# Redesigning a minibinder for a Nocardia anti-sigma factor

The starting design is a 63-residue minibinder whose three helices meet a largely helical site on an anti-sigma factor from Nocardia, possibly a single domain of that protein.

Starting design: QNSPSAAKVIQAFDEFYEETGDPEAALEELEEMIEHYEEEGEEEIVYALKIAKPYVLELIKER

Target: MSERVSESVTETTTVAVTVPATPEQLTMLRALAETVLLIADFGLDEVTDIRLALDEIATVLLQDAVPESTISCAFTYREGVLKAVIQAVGRSETEVGAGSFGWHIVQTLTDSVTATRAPFDAAVDGYPTVVEFVWARGELDEQ

Structure prediction before any mutation:
């Protein structure tokens, strides 16, 4: 019997997708997230919560999306921390998630979430919007 | 498997209620979310939301 060397392999993984900003494309965002989380060995409970957070963020952004625009999502995983950056172009100046229960769920699920809405940009016919959330993987991976 | 999502949803409801004073809006959105995730086949998310819903109802009644 060979002795097992206990070693934790830390990888930086950055993957991204850009799709039309339509509800039908949420499936693509969910698939990307699940793939990243599988590679990073997140627990099943965490996968569920991260997918819920992502879906709620995407829903809020899609409700206000400029017609024919895109939504993009980039995931970076490093040393137990997932960072997600979701970008879209909004039609209004309204604060992201204002008055939304779904947004409060996002704030409670994630370790941090920020939303930034830039001034109107004629090149994209709307308000460039960035939502970023951070998720620290739990201290123990569920077996 | 038990999901900590339900506890977080209940916490989010408490915070939403404190901020807005509109618990019925949160309940309506929660019900819409359940329908949405059922249609998407997201069984684990649906389970967590359904566990949270009776607690939300009780908090509305207790106000």
């Amino acid at each position: 019997m060979s002795e097992r060397v206990s070693e934790s392999v830390t990888e930086t993984t950055t993957v991204a997708v850009t799709v039309p900003a339509t509800p039908e494309q949420l499936t693509m965002l969910r698939a990307l997230a699940e793939t990243v989380l599988l590679i990073a060995d997140f627990g099943l409970d965490e996968v569920t919560d991260i997918r819920l957070a992502l879906d709620e963020i995407a829903t809020v952004l899609l409700q206000d999306a400029v017609p024919e625009s895109t939504i993009s999502c980039a995931f970076t995983y490093r040393e137990g921390v997932l960072k997600a950056v979701i970008q879209a172009v909004g039609r209004s100046e309204t604060e992201v998630g204002a008055g939304s229960f779904g947004w409060h769920i996002v704030q409670t699920l994630t370790d941090s979430v920020t939303a930034t809405r830039a001034p109107f940009d004629a090149a994209v016919d709307g308000y460039p919007t960035v939502v970023e959330f951070v998720w620290a993987r739990g201290e123990l991976d569920e077996q | 498997q038990n999901s900590p999502s339900a506890a977080k949803v209940i916490q989010a409801f408490d915070e939403f209620y404190e901020e807005t004073g509109d618990p019925e809006a949160a309940l309506e959105e929660l019900e819409e979310m359940i329908e949405h995730y059922e249609e998407e086949g997201e069984e684990e998310i649906v389970y967590a939301l359904k566990i949270a819903k009776p607690y939300v109802l009780e908090l509305i009644k207790e106000r």

Binder helices 1 and 2 surround target F101 with F13, F16, A26, E29 and L30. Helix 1 also runs along target H104, I105, T108 and L109, while binder Y37 and I45 cover target L52. Polar side chains reach target R30, D49, R51, D55 and E56.

Every structure, gain, loss and neutral result here is a computational estimate, not a measurement. Each round modifies the incumbent, the best design so far.

## Round 1

Q: What happens with F13Y, E15D and E29I?

A: The design underperforms badly in silico. No reliable bound structure emerges, so only the old contacts offer clues. Binder F13 touches target F101, and binder E15 hydrogen-bonds to target T108. Binder E29 bonds to target S100 and the backbone of F101 and G102, which an isoleucine side chain cannot do, though any of the changes could be responsible.

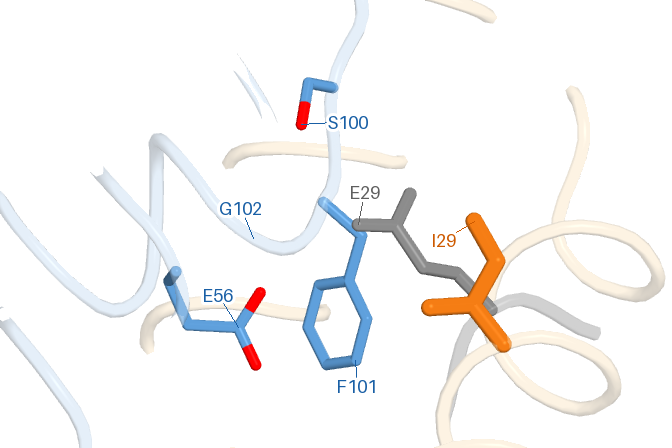
E29I beside target E56, S100, F101 and G102, with the old side chain gray, the new one orange and target residues blue. The close-ups each come from a single predicted structure, whose polar contacts are dashed; the discussion ignores those that don't recur across predictions.

## Round 2

Q: How does M33H in helix 2 fare?

A: It comes out behind in the prediction. Methionine rests against target E56 and I105; histidine bonds to E56 and touches F101 but leaves I105. Binder E15, A26 and E29 also lose contacts. A flexible nonpolar chain seems to fit better here.

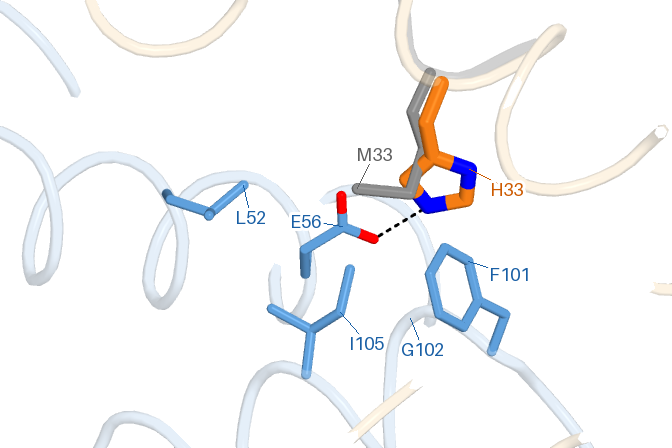
M33H with target L52, E56, F101, G102 and I105.

## Round 3

Q: What about K8Y and F16R in helix 1?

A: The predicted effect is strongly negative. Binder Y8 keeps target L109 and adds D49 and T108. Binder R16 stays against target F101 and H104, trading S100 for a backbone bond to G99. Replacing an aromatic ring with a charge beside F101 may outweigh the added contacts, but neither change is tested alone.

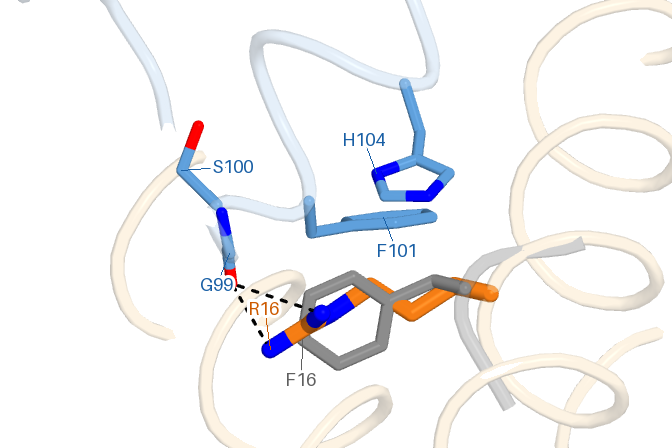
F16R with target G99, S100, F101 and H104.

## Round 4

Q: What do S5Y and E29A do together?

A: The modelled interaction gets weaker. Tyrosine replaces serine's hydrogen bond to target D49 with one to the D45 backbone, while leaning on T48 and D49. Alanine still touches target F101 but gives up glutamate's bonds along S100 to G102. Either loss could matter.

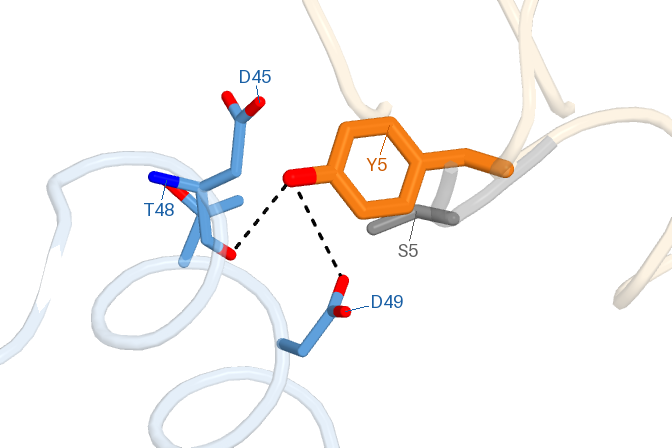
S5Y with target D45, T48 and D49.

## Round 5

Q: What follows from S5H with M33Y?

A: The pair is predicted to be very harmful. Binder H5 bonds to target D45 as well as D49, and binder Y33 bonds to target E56 while retaining I105. However, binder Y37 loses its own bond to E56, and binder E44 sits near the similarly negative target D45. The new rings may disturb their neighbours more than their bonds repay.

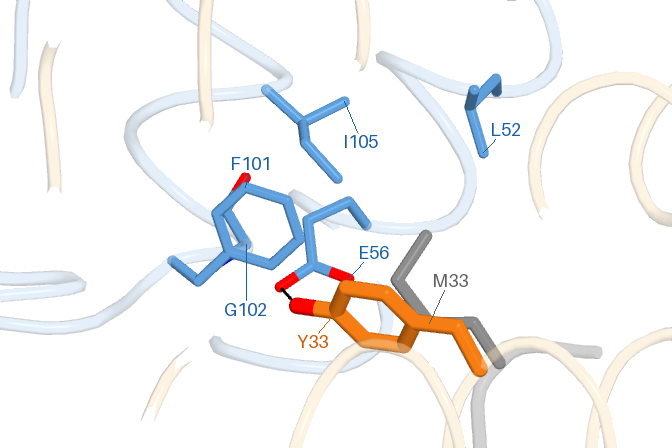
M33Y with target L52, E56, F101, G102 and I105.

## Round 6

Q: What does A26L do in helix 2?

A: It falls far behind in the prediction. Alanine touches target F101, whereas leucine finds no lasting partner on the target. Binder L30 also loses F101, and binder E29 loses its bond to target G102. The extra bulk probably distorts the pocket around F101.

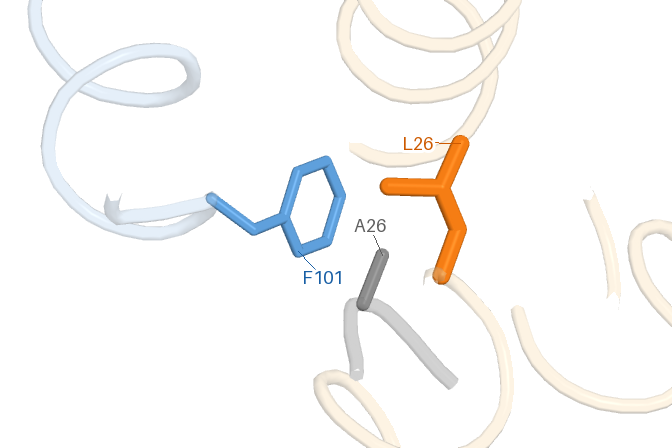
A26L with target F101.

## Round 7

Q: How does the charge reversal E32R fare?

A: It is predicted to be harmless, with no clear benefit. Neither side chain at this helix 2 position engages the target consistently, which probably explains the indifference. The starting design remains the incumbent.

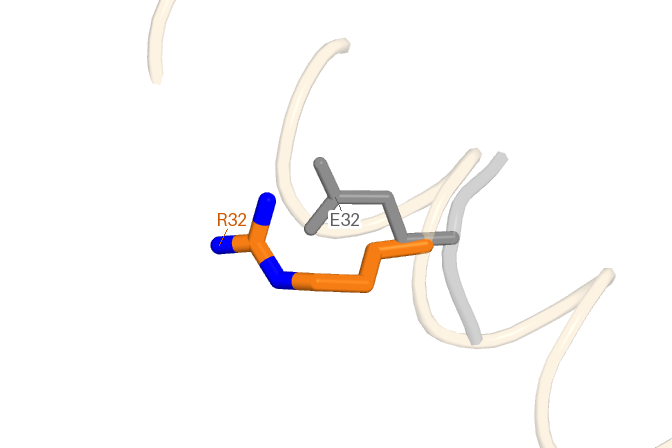
E32R, with no target residue near enough to show.

## Round 8

Q: What about A26G with the loop change E42M?

A: The pair outperforms the incumbent in silico, and both changes are kept. Glycine only grazes target F101. Methionine exchanges a salt bridge to target R51 for contact with R30 and D55, while binder I45 now reaches R51. The gain could reflect this new packing, extra room near F101, or both.

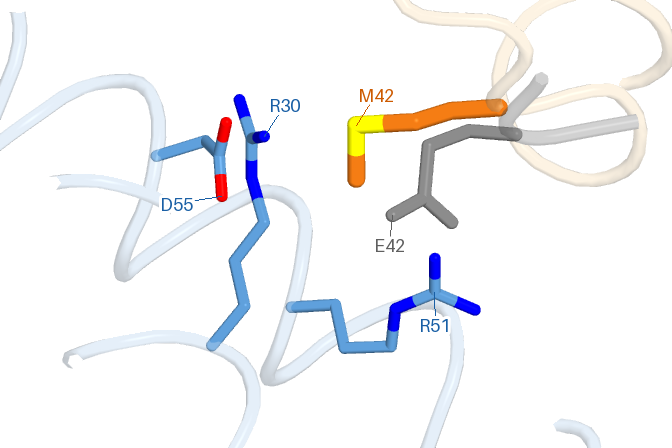
E42M with target R30, R51 and D55.

## Round 9

Q: What happens with M42R and, in helix 3, I45Q?

A: The modelled interaction gets much weaker. Arginine forms a salt bridge with target D55 but brings its positive charge close to target R30. Glutamine keeps target L52 and loses R51. Charge repulsion and a more polar neighbour for L52 are both plausible costs.

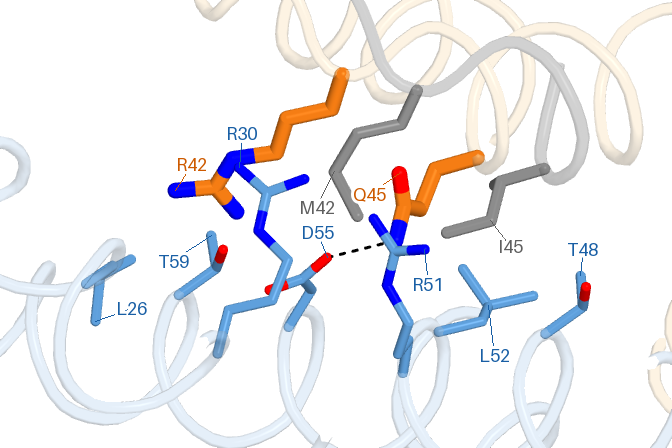
M42R and I45Q with target L26, R30, T48, R51, L52, D55 and T59.

## Round 10

Q: How do Q11H, E19M and L30I fare?

A: Together they underperform by a wide margin in silico. They keep their respective target partners, T108, H104 and F101, but methionine cannot reproduce glutamate's hydrogen bond to H104. Binder K8 and E15 also lose target T108, although A12 gains it. The lost bonds may matter, as may isoleucine's different shape beside F101.

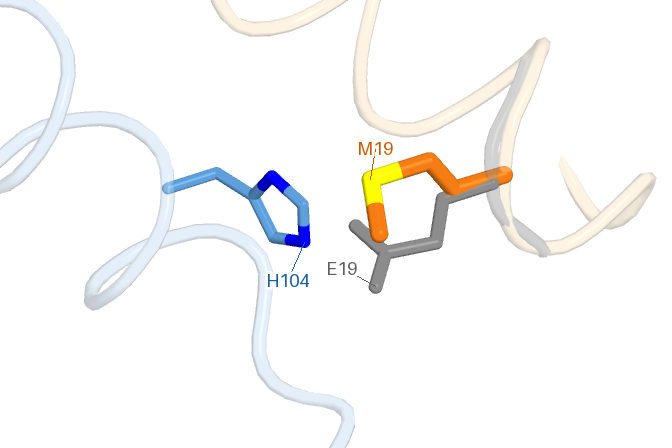
E19M with target H104.

## Round 11

Q: What does S5T do in helix 1?

A: The predicted effect is positive, and the change joins the incumbent. Threonine preserves the hydrogen bond to target D49 and adds contact with T48, although binder E29 slips off target S100. Its extra methyl group probably supplies packing without the bulk of the tyrosine or histidine tried earlier.

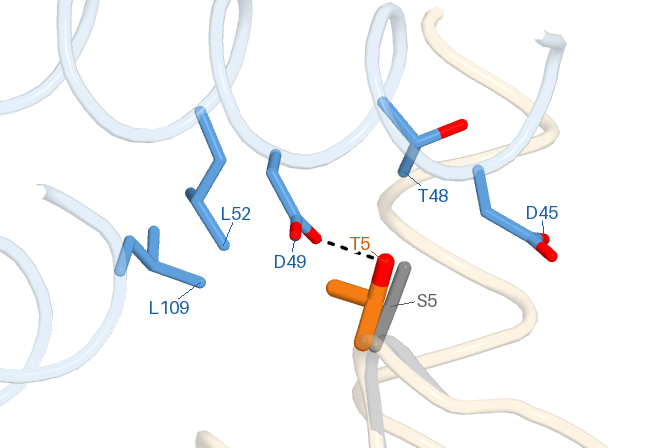
S5T with target D45, T48, D49, L52 and L109.

## Round 12

Q: What follows from Q11L and F16S?

A: The design comes out far behind in the prediction. Leucine, like glutamine, touches target T108. Serine still reaches target F101 and H104 but loses S100, and offers much less surface than phenylalanine. Together with round 3, this suggests the ring matters, though neither round isolates it.

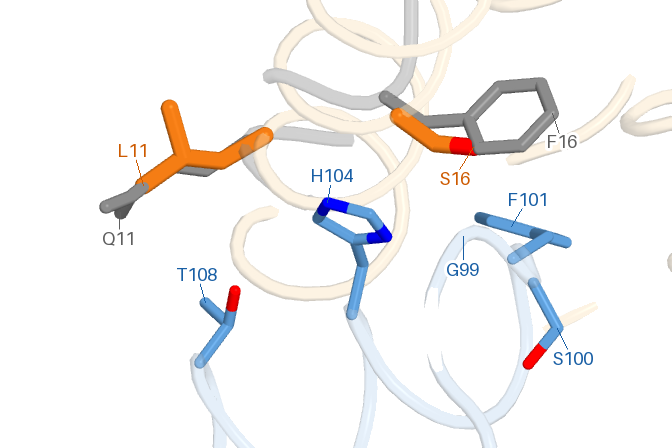
F16S and Q11L with target G99, S100, F101, H104 and T108.

## Round 13

Q: What about K8G and E40K?

A: They are predicted to be harmful. In the incumbent, binder K8 forms a salt bridge with target D49 and lies along T108 and L109, which glycine merely brushes. In helix 2, binder E40 pairs with target R30, while lysine makes no stable contact. Losing either charge pair could explain the decline, and glycine may also loosen helix 1.

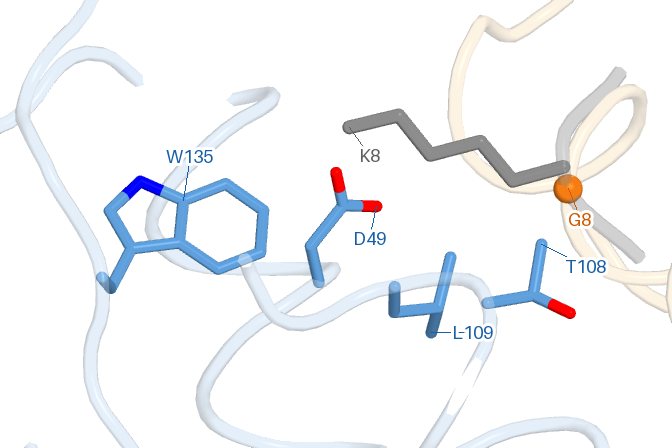
K8G with target D49, T108, L109 and W135.

## Round 14

Q: What do Q1S, V9I and H36Y do together?

A: The modelled interaction gets stronger, and all three carry forward. Binder I9 settles against target L52, which valine only skims. Binder H36 has no regular partner by this stage, whereas tyrosine hydrogen-bonds to target R30. Position 1 holds no lasting contact either way, so the longer reach at 9 or 36 is the likelier explanation.

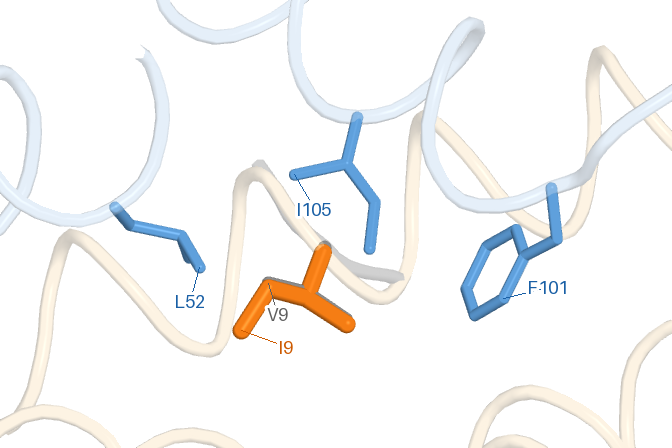
V9I with target L52, F101 and I105.

## Round 15

Q: How do I9V, E44Y and I45M fare?

A: Their predicted effect is sharply negative. Valine withdraws from target L52. In helix 3, tyrosine bonds to target D45 and touches T48, while methionine adds T48 to its contacts with R51 and L52. Meanwhile binder T5 loses target T48, and binder M42 loses target D55. The new contacts may displace more useful ones, or the return to valine may be costly itself.

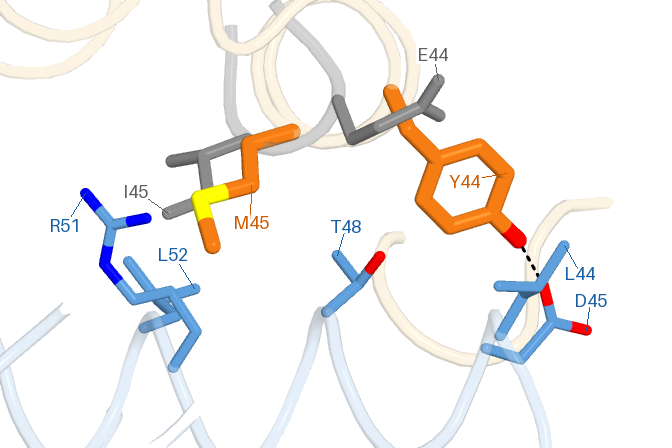
I45M and E44Y with target L44, D45, T48, R51 and L52.

## Round 16

Q: What happens with A12R and E19Q in helix 1?

A: The pair underperforms severely in silico, and its placement on the target is uncertain. In the incumbent, binder A12 nestles against target H104 and I105, where arginine probably lacks room. Glutamine also removes the charge from binder E19, a hydrogen-bond partner of H104. Neither change is kept.

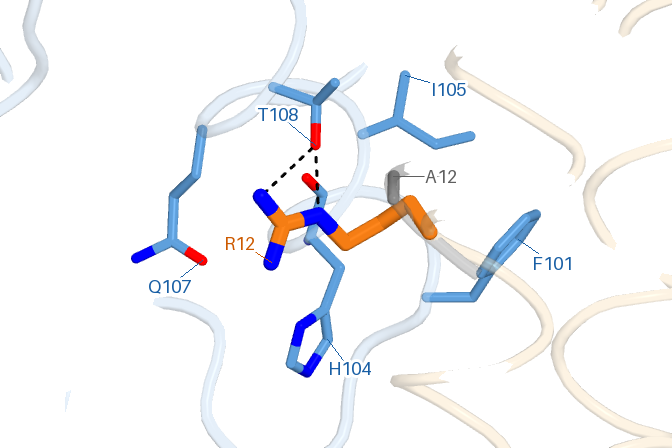
A12R with target F101, H104, I105, Q107 and T108.

## What the target wants

The best design is the incumbent from round 14, carrying Q1S, S5T, V9I, A26G, H36Y and E42M. It comes out far ahead of the start in the prediction, with a confidently modelled interface.

Final design: SNSPTAAKIIQAFDEFYEETGDPEAGLEELEEMIEYYEEEGMEEIVYALKIAKPYVLELIKER

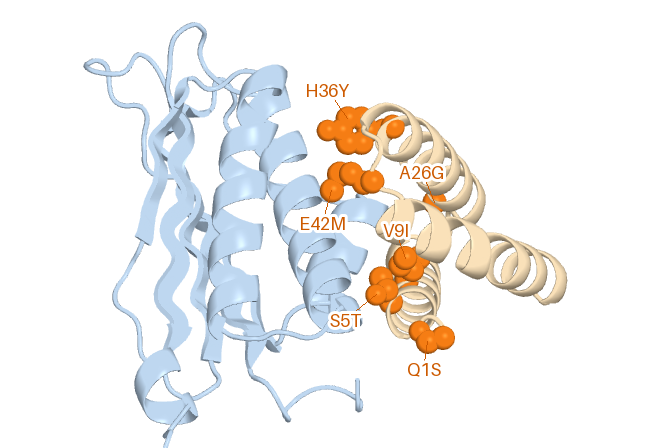
The final complex, with the target pale blue, the binder pale orange and side chains that differ from the start as orange spheres.

The predictions favor close nonpolar cover for the target's hydrophobic residues: binder F13, F16 and L30 around target F101, binder A12 and M33 against target I105, and binder I9, Y37 and I45 over target L52. Single changes give the clearest evidence, supporting a small residue at binder position 26, methionine over histidine at 33 and threonine over serine at 5.

Around that core, they favor complementary polar groups, although this rests on combined changes. Binder E29 bonds to the target backbone at F101 and G102, and binder E15 and E19 to target T108 and H104. Binder T5 and K8 engage target D49, while binder Y36, E40 and M42 gather around target R30.

The predictions argue against bulk at binder position 26 and, less directly, at 12. They also discourage rings at 5 or 33, removing binder F16 or E29, and placing positive charge near target R30. New hydrogen bonds appear in several losing designs, so the favored additions are those that leave the established contacts largely intact.